# Editing a helical minibinder against a Nocardia anti-sigma factor

A phenylalanine stands out on one helix of this site, with a histidine, an isoleucine and a leucine nearby and acidic residues on a neighbouring helix. The target is an anti-sigma factor from Nocardia, possibly just one domain of it, and the binder has 77 residues. All the structures and binding outcomes here were computed, and none was measured.

Target sequence: MGMVEKVSPDAGTTAVGFQVPADAAQLMMVRALTETIALVADFGIDEATDIRLAVDEVVSALIVDAAAGSVIDCTFTASDTTMDVRVAAVTTTAGGPDTAGFGWHIVSTLTQWVKTESSDYDAAVGGHPTVVEFRWARGGTDVD

Starting binder: SEDEERVEMFEELAEELEEAGGVDSEEFEEILEQIKEEIDEIWELLDAGEDPSEIRRLMSSVAKKLFKLRDIINANQ

Here is the predicted structure of the unmutated complex.
């Protein structure tokens, strides 16, 4: 699975993404691609590490409940001071990641905001379309 | 405040990991102690009404260490 640059409607932003099989064996690839994407977008090493940790936790949580044979689709949209990440999966249950759980609380701390939405079962894809989105922001996680 | 709520949550998560640990690991105990020290430092800054950027840095540091403790626990399961 390779990287695909996605067109952004906002001037001064760039969107890129990748798809990997929903399999824990792919987490090493997800980590490497995420770090590379963040560094290419001109985030520093420590900033890229924060982004990678958040992605790793979100992708790991989705893989646990992923429908057999499904893929994880990650999209990264960078601005000068933020990285917006959208992770799409097909899960076997509705509800998405446990928002009261350990990993969600940590991701919520590392990011400006994080949210998830899961749709009704879709027979065409064999599960529940589920999305997690978050924004990592340079300079803080506080609400304005 | 939101910062106070997050620090309280970190305290709860650290306690949960400590209780769940059952890990005979010097690394685990060292990281847990570092978390407690950083949480104390965050409270001191919050009480003083000081430097929100330093509070944010410490929050991130604690969050990363909490992930590390969870990884150590999972590796010993």

That phenylalanine is target F102, and the starting binder surrounded it with L13 and L17 from helix 1 and L66, F67 and R70 from helix 3. Binder R70 also formed a salt bridge with target E57. Each mutant was made from the running best and compared with it.

## R6→L and R56→E

When R6→L and R56→E were introduced, the predicted complex was far weaker, with no reliable pose. Binder R6 had packed on target T109 and hydrogen-bonded to T141, while binder R56 lay against target G140. Leucine cannot make that side-chain bond, and glutamate may have been repelled by target D142.

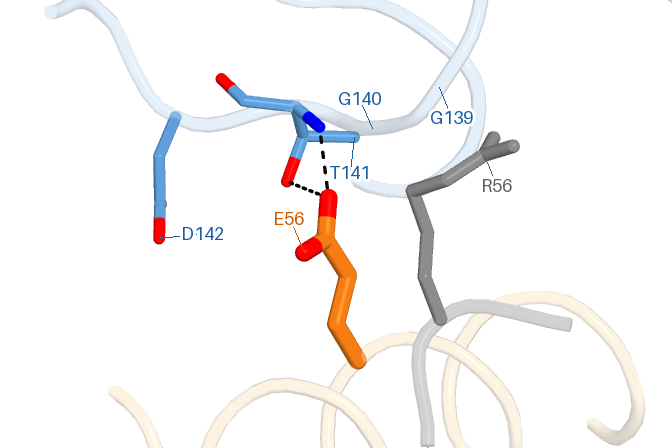
R56→E near target G140, T141 and D142, with the old side chain gray, the new one orange and target residues blue. In every panel, a dashed line is a polar contact in that particular model; the text goes by what most predictions agree on, which may be fewer bonds.

## L13→A and R70→K

With L13→A and R70→K, binding was expected to be poorer. Alanine still touched target F102 but lost H105, while lysine kept the salt bridge to target E57 but lost F102. The pose shifted, and binder L17 also left F102. Thinner packing around that ring probably mattered, since the charge pair survived.

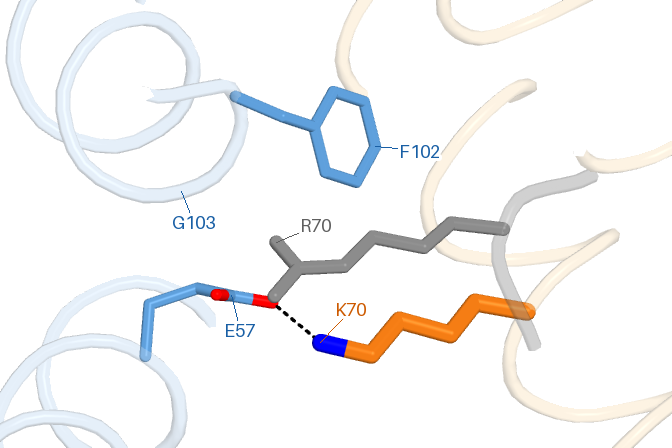
R70→K beside target E57 and F102.

## E2→I and F67→Y

Predicted binding under E2→I and F67→Y was impaired. Isoleucine packed on target V143, which the glutamate had only grazed. Tyrosine kept target E57, F102 and I106 but lost L53. A salt bridge also appeared between binder R56 and target D50, so the contacts gave no clear explanation.

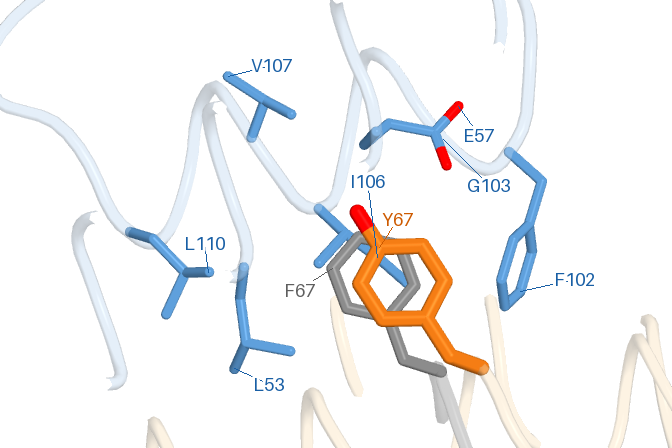
F67→Y among target L53, E57, F102 and I106.

## E2→R, R6→H, L13→I and A63→P

When E2→R, R6→H, L13→I and A63→P went in, the modelled complex was weaker. The new arginine hydrogen-bonded to the target backbone at T111 and Q112, but histidine lost the bond to target T141. Isoleucine traded target H105 for I106. Proline added target I106 to its L110 contact, though it lacks a backbone NH and may have strained helix 3.

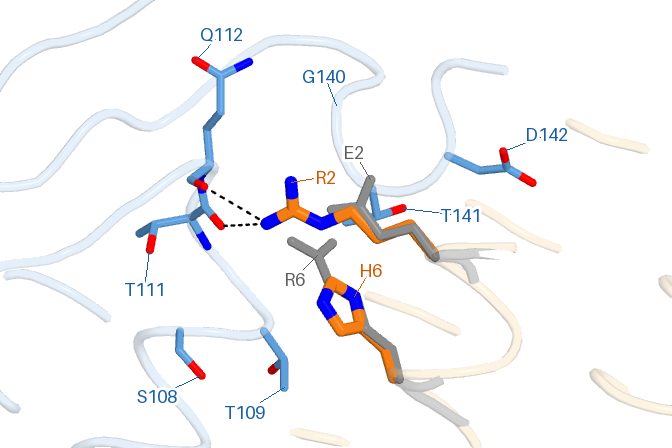
E2→R and R6→H near target T109, T111, Q112 and T141, with the old binder laid onto the new pose.

## D3→L, M9→I, S53→K and F67→Y

With D3→L, M9→I, S53→K and F67→Y, binding was predicted to be far better, and all four were carried forward. Leucine removed a negative charge near target D142, plausibly relieving repulsion. Isoleucine kept methionine's contact with target H105, and the lysine had no stable partner.

Tyrosine now packed on target L53 and E57 and hydrogen-bonded to target D56, leaving F102 and I106. In the shifted pose, binder A63 met target T109 and binder K64 met target L110. F67→Y had already appeared in a weaker mutant, so its effect may depend on context, and no single edit can take the credit.

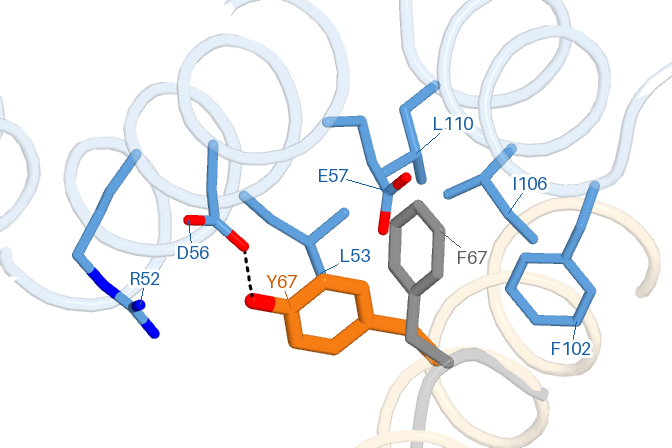
F67→Y beside target L53, D56 and E57.

## L13→A, R56→V, S60→D and L66→N

Computed binding under L13→A, R56→V, S60→D and L66→N was severely impaired, leaving the pose uncertain. Both binder leucines had packed on target F102, so shrinking one and making the other polar probably undermined that cluster. Binder R56 and S60 had made only marginal contacts, but their edits added net negative charge facing an acidic site.

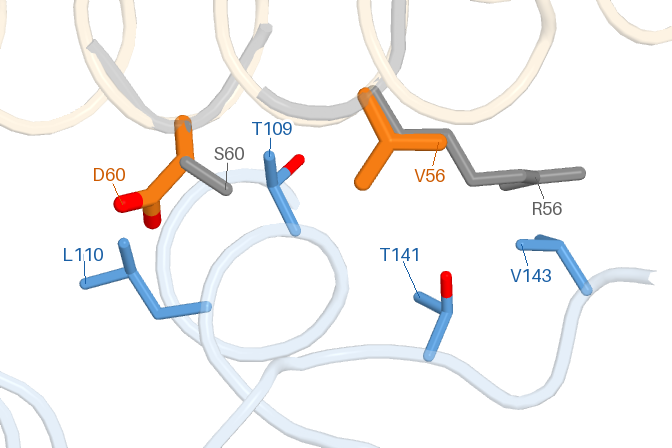
R56→V and S60→D near target T109, L110 and T141, with the mutant laid onto the earlier pose.

## R6→H, L13→T, S60→Q and A63→L

When R6→H, L13→T, S60→Q and A63→L were introduced, the predicted complex was much weaker and could not be placed reliably. Binder R6 had hydrogen-bonded to target T109, and binder L13 had covered target F102. Binder A63 sat against target T109, with S60 close by, so larger side chains there may have crowded the helices.

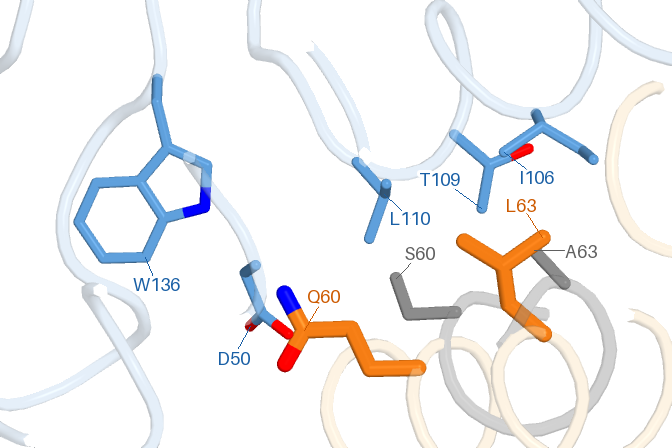
A63→L and S60→Q near target I106, T109 and L110.

## R6→L and K64→N

With R6→L and K64→N, binding was expected to be far poorer, again without a dependable pose. Binder K64 had packed on target L110 and paired with D50, a job suited to lysine's long chain and charged tip. Short, neutral asparagine offers neither, and leucine could not replace binder R6's hydrogen bond to target T109.

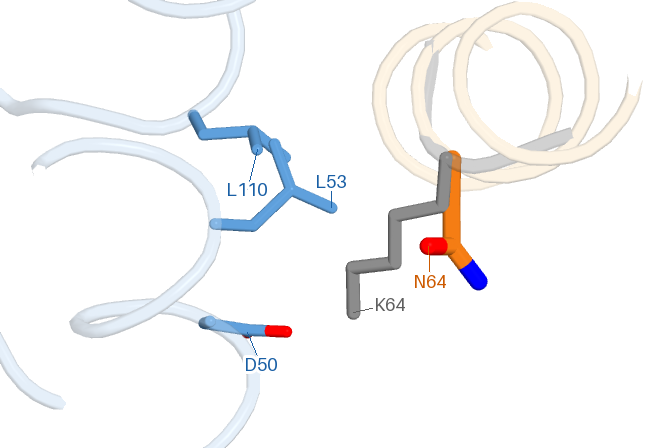
K64→N near target D50, L53 and L110, with the mutant laid onto the earlier pose.

## E18→V and Y67→V

Predicted binding under E18→V and Y67→V was improved, and both joined the running best. Binder position 18 had no lasting target contact either way. Valine at 67 gave up target D56 and E57 but packed on L53, F102 and I106, while binder R6 gained target S108. A compact nonpolar group seemed to suit this patch, although its effect was not isolated.

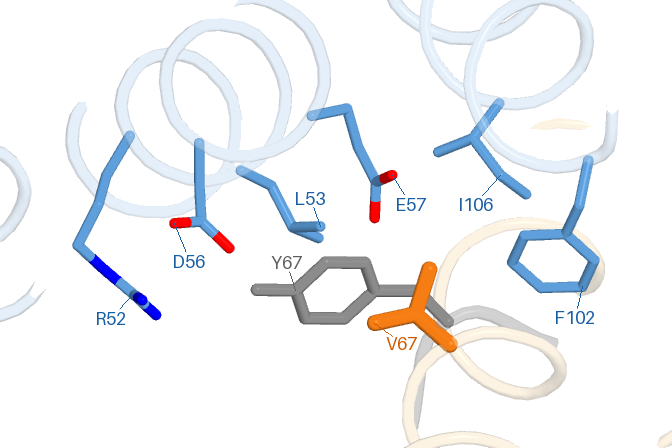
Y67→V among target L53, D56, F102 and I106.

## I9→D, L13→I, E54→M and R57→E

When I9→D, L13→I, E54→M and R57→E were made, the modelled complex was weaker. Binder position 9 still touched target H105, position 13 kept F102 and H105, and position 54 stayed off the interface. Binder R57 lost its faint contact with target D142. Such similar contacts explained little, though the added negative charge may have hurt.

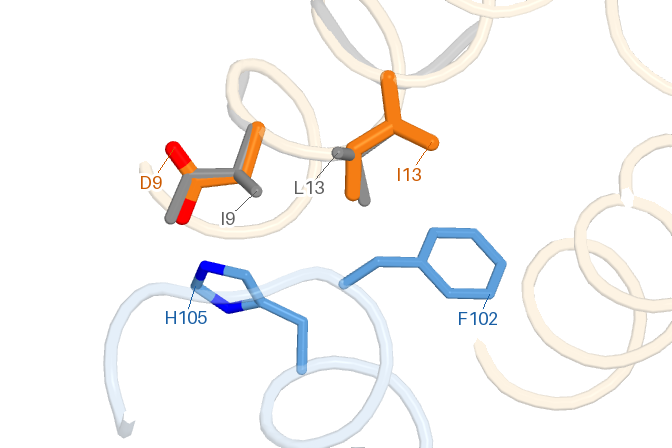
L13→I and I9→D against target F102 and H105.

## K53→A and A63→P

With K53→A and A63→P, binding was predicted to be poorer. Binder K53 had by now settled against target D142, a contact alanine lost. Proline moved from target T109 to L110, binder K64 lost L110, and binder V67 lost target F102. New packing on target V143 apparently did not offset what may have been a distorted helix 3.

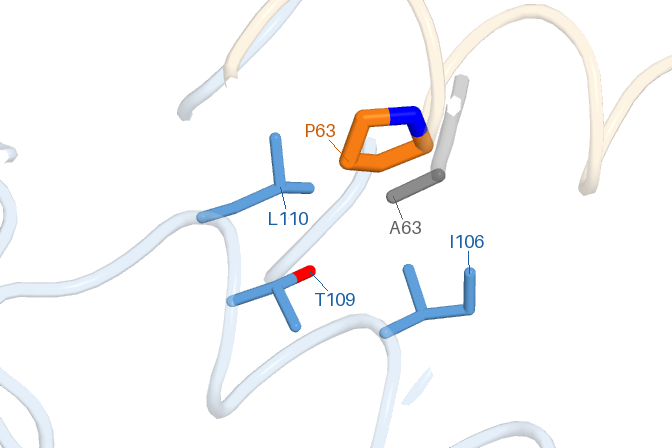
A63→P near target I106, T109 and L110.

## R6→A, L13→Y, E54→K and S60→Q

Computed binding under R6→A, L13→Y, E54→K and S60→Q was impaired. Alanine lost target S108, tyrosine lost H105, and the lysine found no partner. Glutamine hydrogen-bonded to the backbone of target T109 and packed on T109, L110 and T141. Binder F10 gained contacts too, but binder V67 and R70 both left target F102, which may have outweighed those additions.

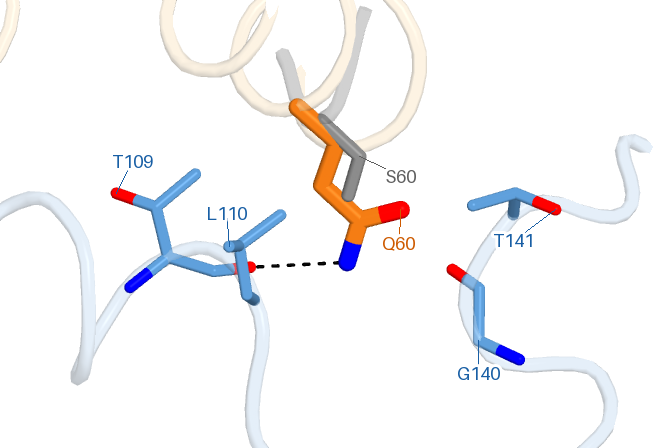
S60→Q beside target T109, L110 and T141.

## L66→I and V67→S

When L66→I and V67→S were introduced, the predicted complex was far weaker. Isoleucine still touched target F102, but serine kept only L53, losing F102 and I106. Binder L13 also lost target H105, which binder F10 picked up. A small hydroxyl group probably covered the nonpolar patch poorly, though isoleucine's branching may have contributed.

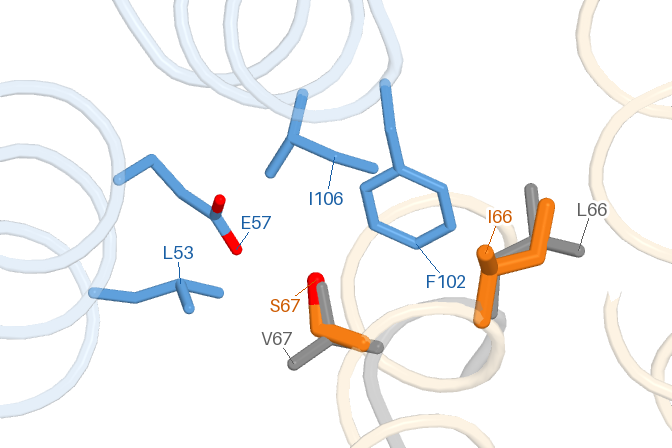
V67→S and L66→I near target L53, F102 and I106.

## E38→D and N74→R

With E38→D and N74→R, binding was expected to be comparable, and the running best stayed unchanged. Neither binder position, on helices 2 and 3 respectively, held a target contact before or after, which fits the neutral result.

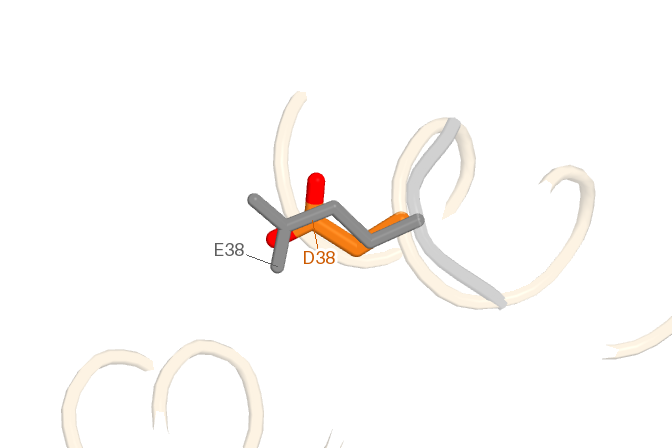
E38→D, with no target residue close enough to draw.

## R57→S and R70→H

Predicted binding under R57→S and R70→H was impaired. Serine dropped a marginal contact with target D142. Histidine kept target F102 but lost the E57 salt bridge, as expected of a shorter, mostly neutral side chain. Binder K64 also left target L110, and binder V67 left target L53. With the earlier lysine, this suggested that position 70 needs both charge and packing.

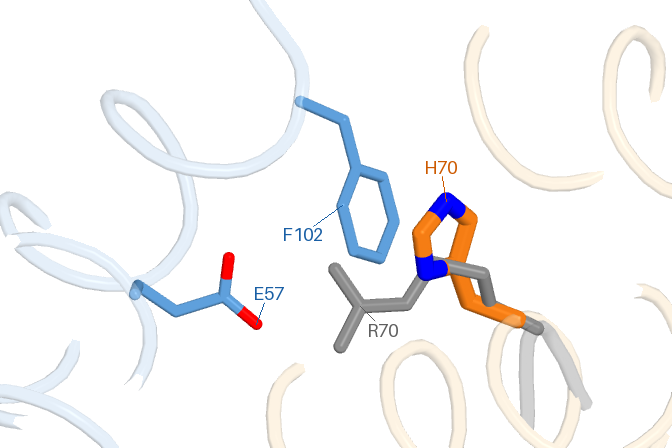
R70→H beside target E57 and F102.

## F10→L and S60→V

When F10→L and S60→V went in, the modelled complex was tighter, and both edits were kept. Leucine only brushed target T109, where phenylalanine had packed. Valine lightly touched target T109 and L110, as serine had, and also D50. Binder V67 lost target F102, so the contacts did not explain the gain.

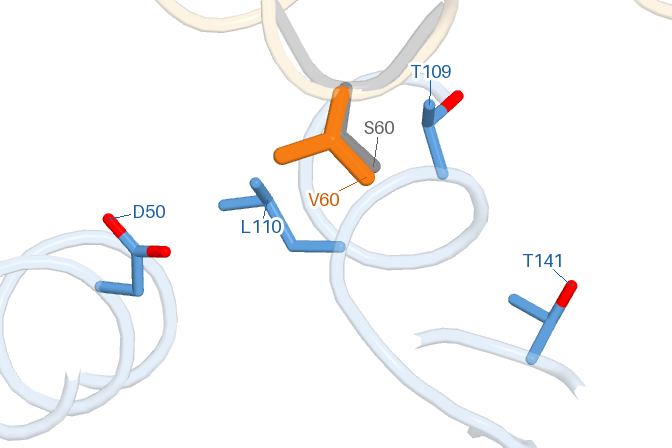
S60→V near target D50, T109 and L110.

## R6→L and K64→P

With R6→L and K64→P, binding was predicted to be poorer. Leucine lost the arginine's light contacts with target S108 and T109. Proline packed on target L53 but gave up L110 and the D50 salt bridge, while binder A63 gained target I106 and L110. The lost charge pair and a proline within the helix were both plausible costs.

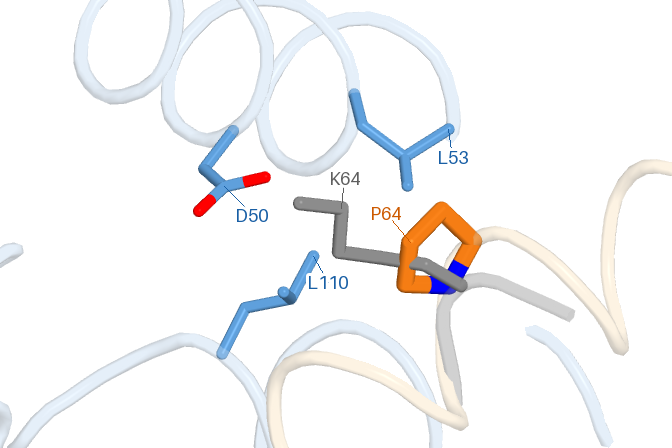
K64→P near target D50, L53 and L110.

## R6→Y and L66→V

Computed binding under R6→Y and L66→V was greatly impaired. Tyrosine packed on target S108 and valine still touched F102, but binder L13 lost target H105. That small change hardly explained so large a drop. As with isoleucine, a side chain branched close to the backbone may have fitted position 66 poorly.

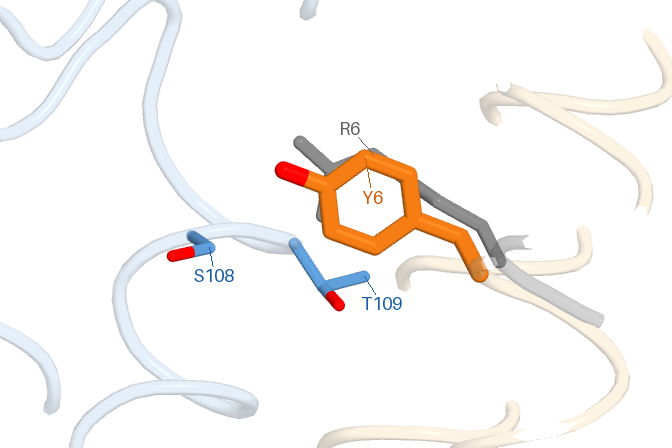
R6→Y beside target S108 and T109.

## What the predictions favor

The best design was the F10→L and S60→V mutant, which also carried D3→L, M9→I, E18→V, S53→K and valine in place of the original F67. It had a confidently modelled interface and was predicted to bind far better than the start.

Final binder: SELEERVEILEELAEELVEAGGVDSEEFEEILEQIKEEIDEIWELLDAGEDPKEIRRLMVSVAKKLVKLRDIINANQ

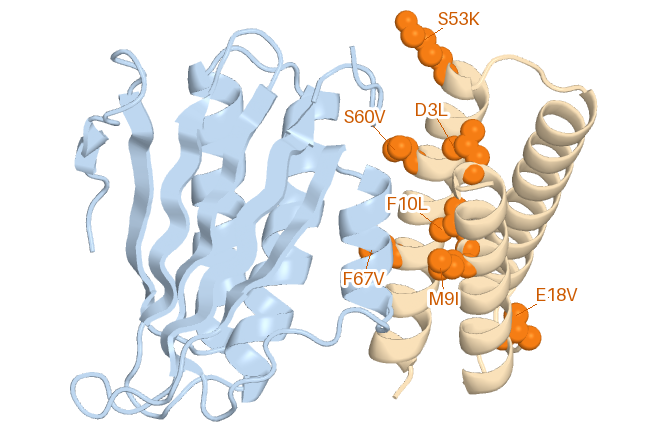
The final complex, with the target pale blue, the binder pale orange and changed side chains as orange spheres.

The predictions favor nonpolar packing around target F102 and H105. Binder L13, L17 and L66 covered the phenylalanine, and I9 and L13 met the histidine. They also favor a compact hydrophobe at binder position 67, against target L53 and I106, and a small alanine at 63, against target T109.

Around that core, they favor long, positive side chains facing the target's acids: binder R70 with E57, K64 with D50, and R56 with D142. Every mutant replacing binder R6 also fared worse, although its final contacts were light.

Since edits always came in groups, the warnings are inferences. The predictions argue against prolines within helix 3, added negative charge facing the site, polar residues at binder 66 or 67, and replacing the leucines at 13 and 66, even with close relatives.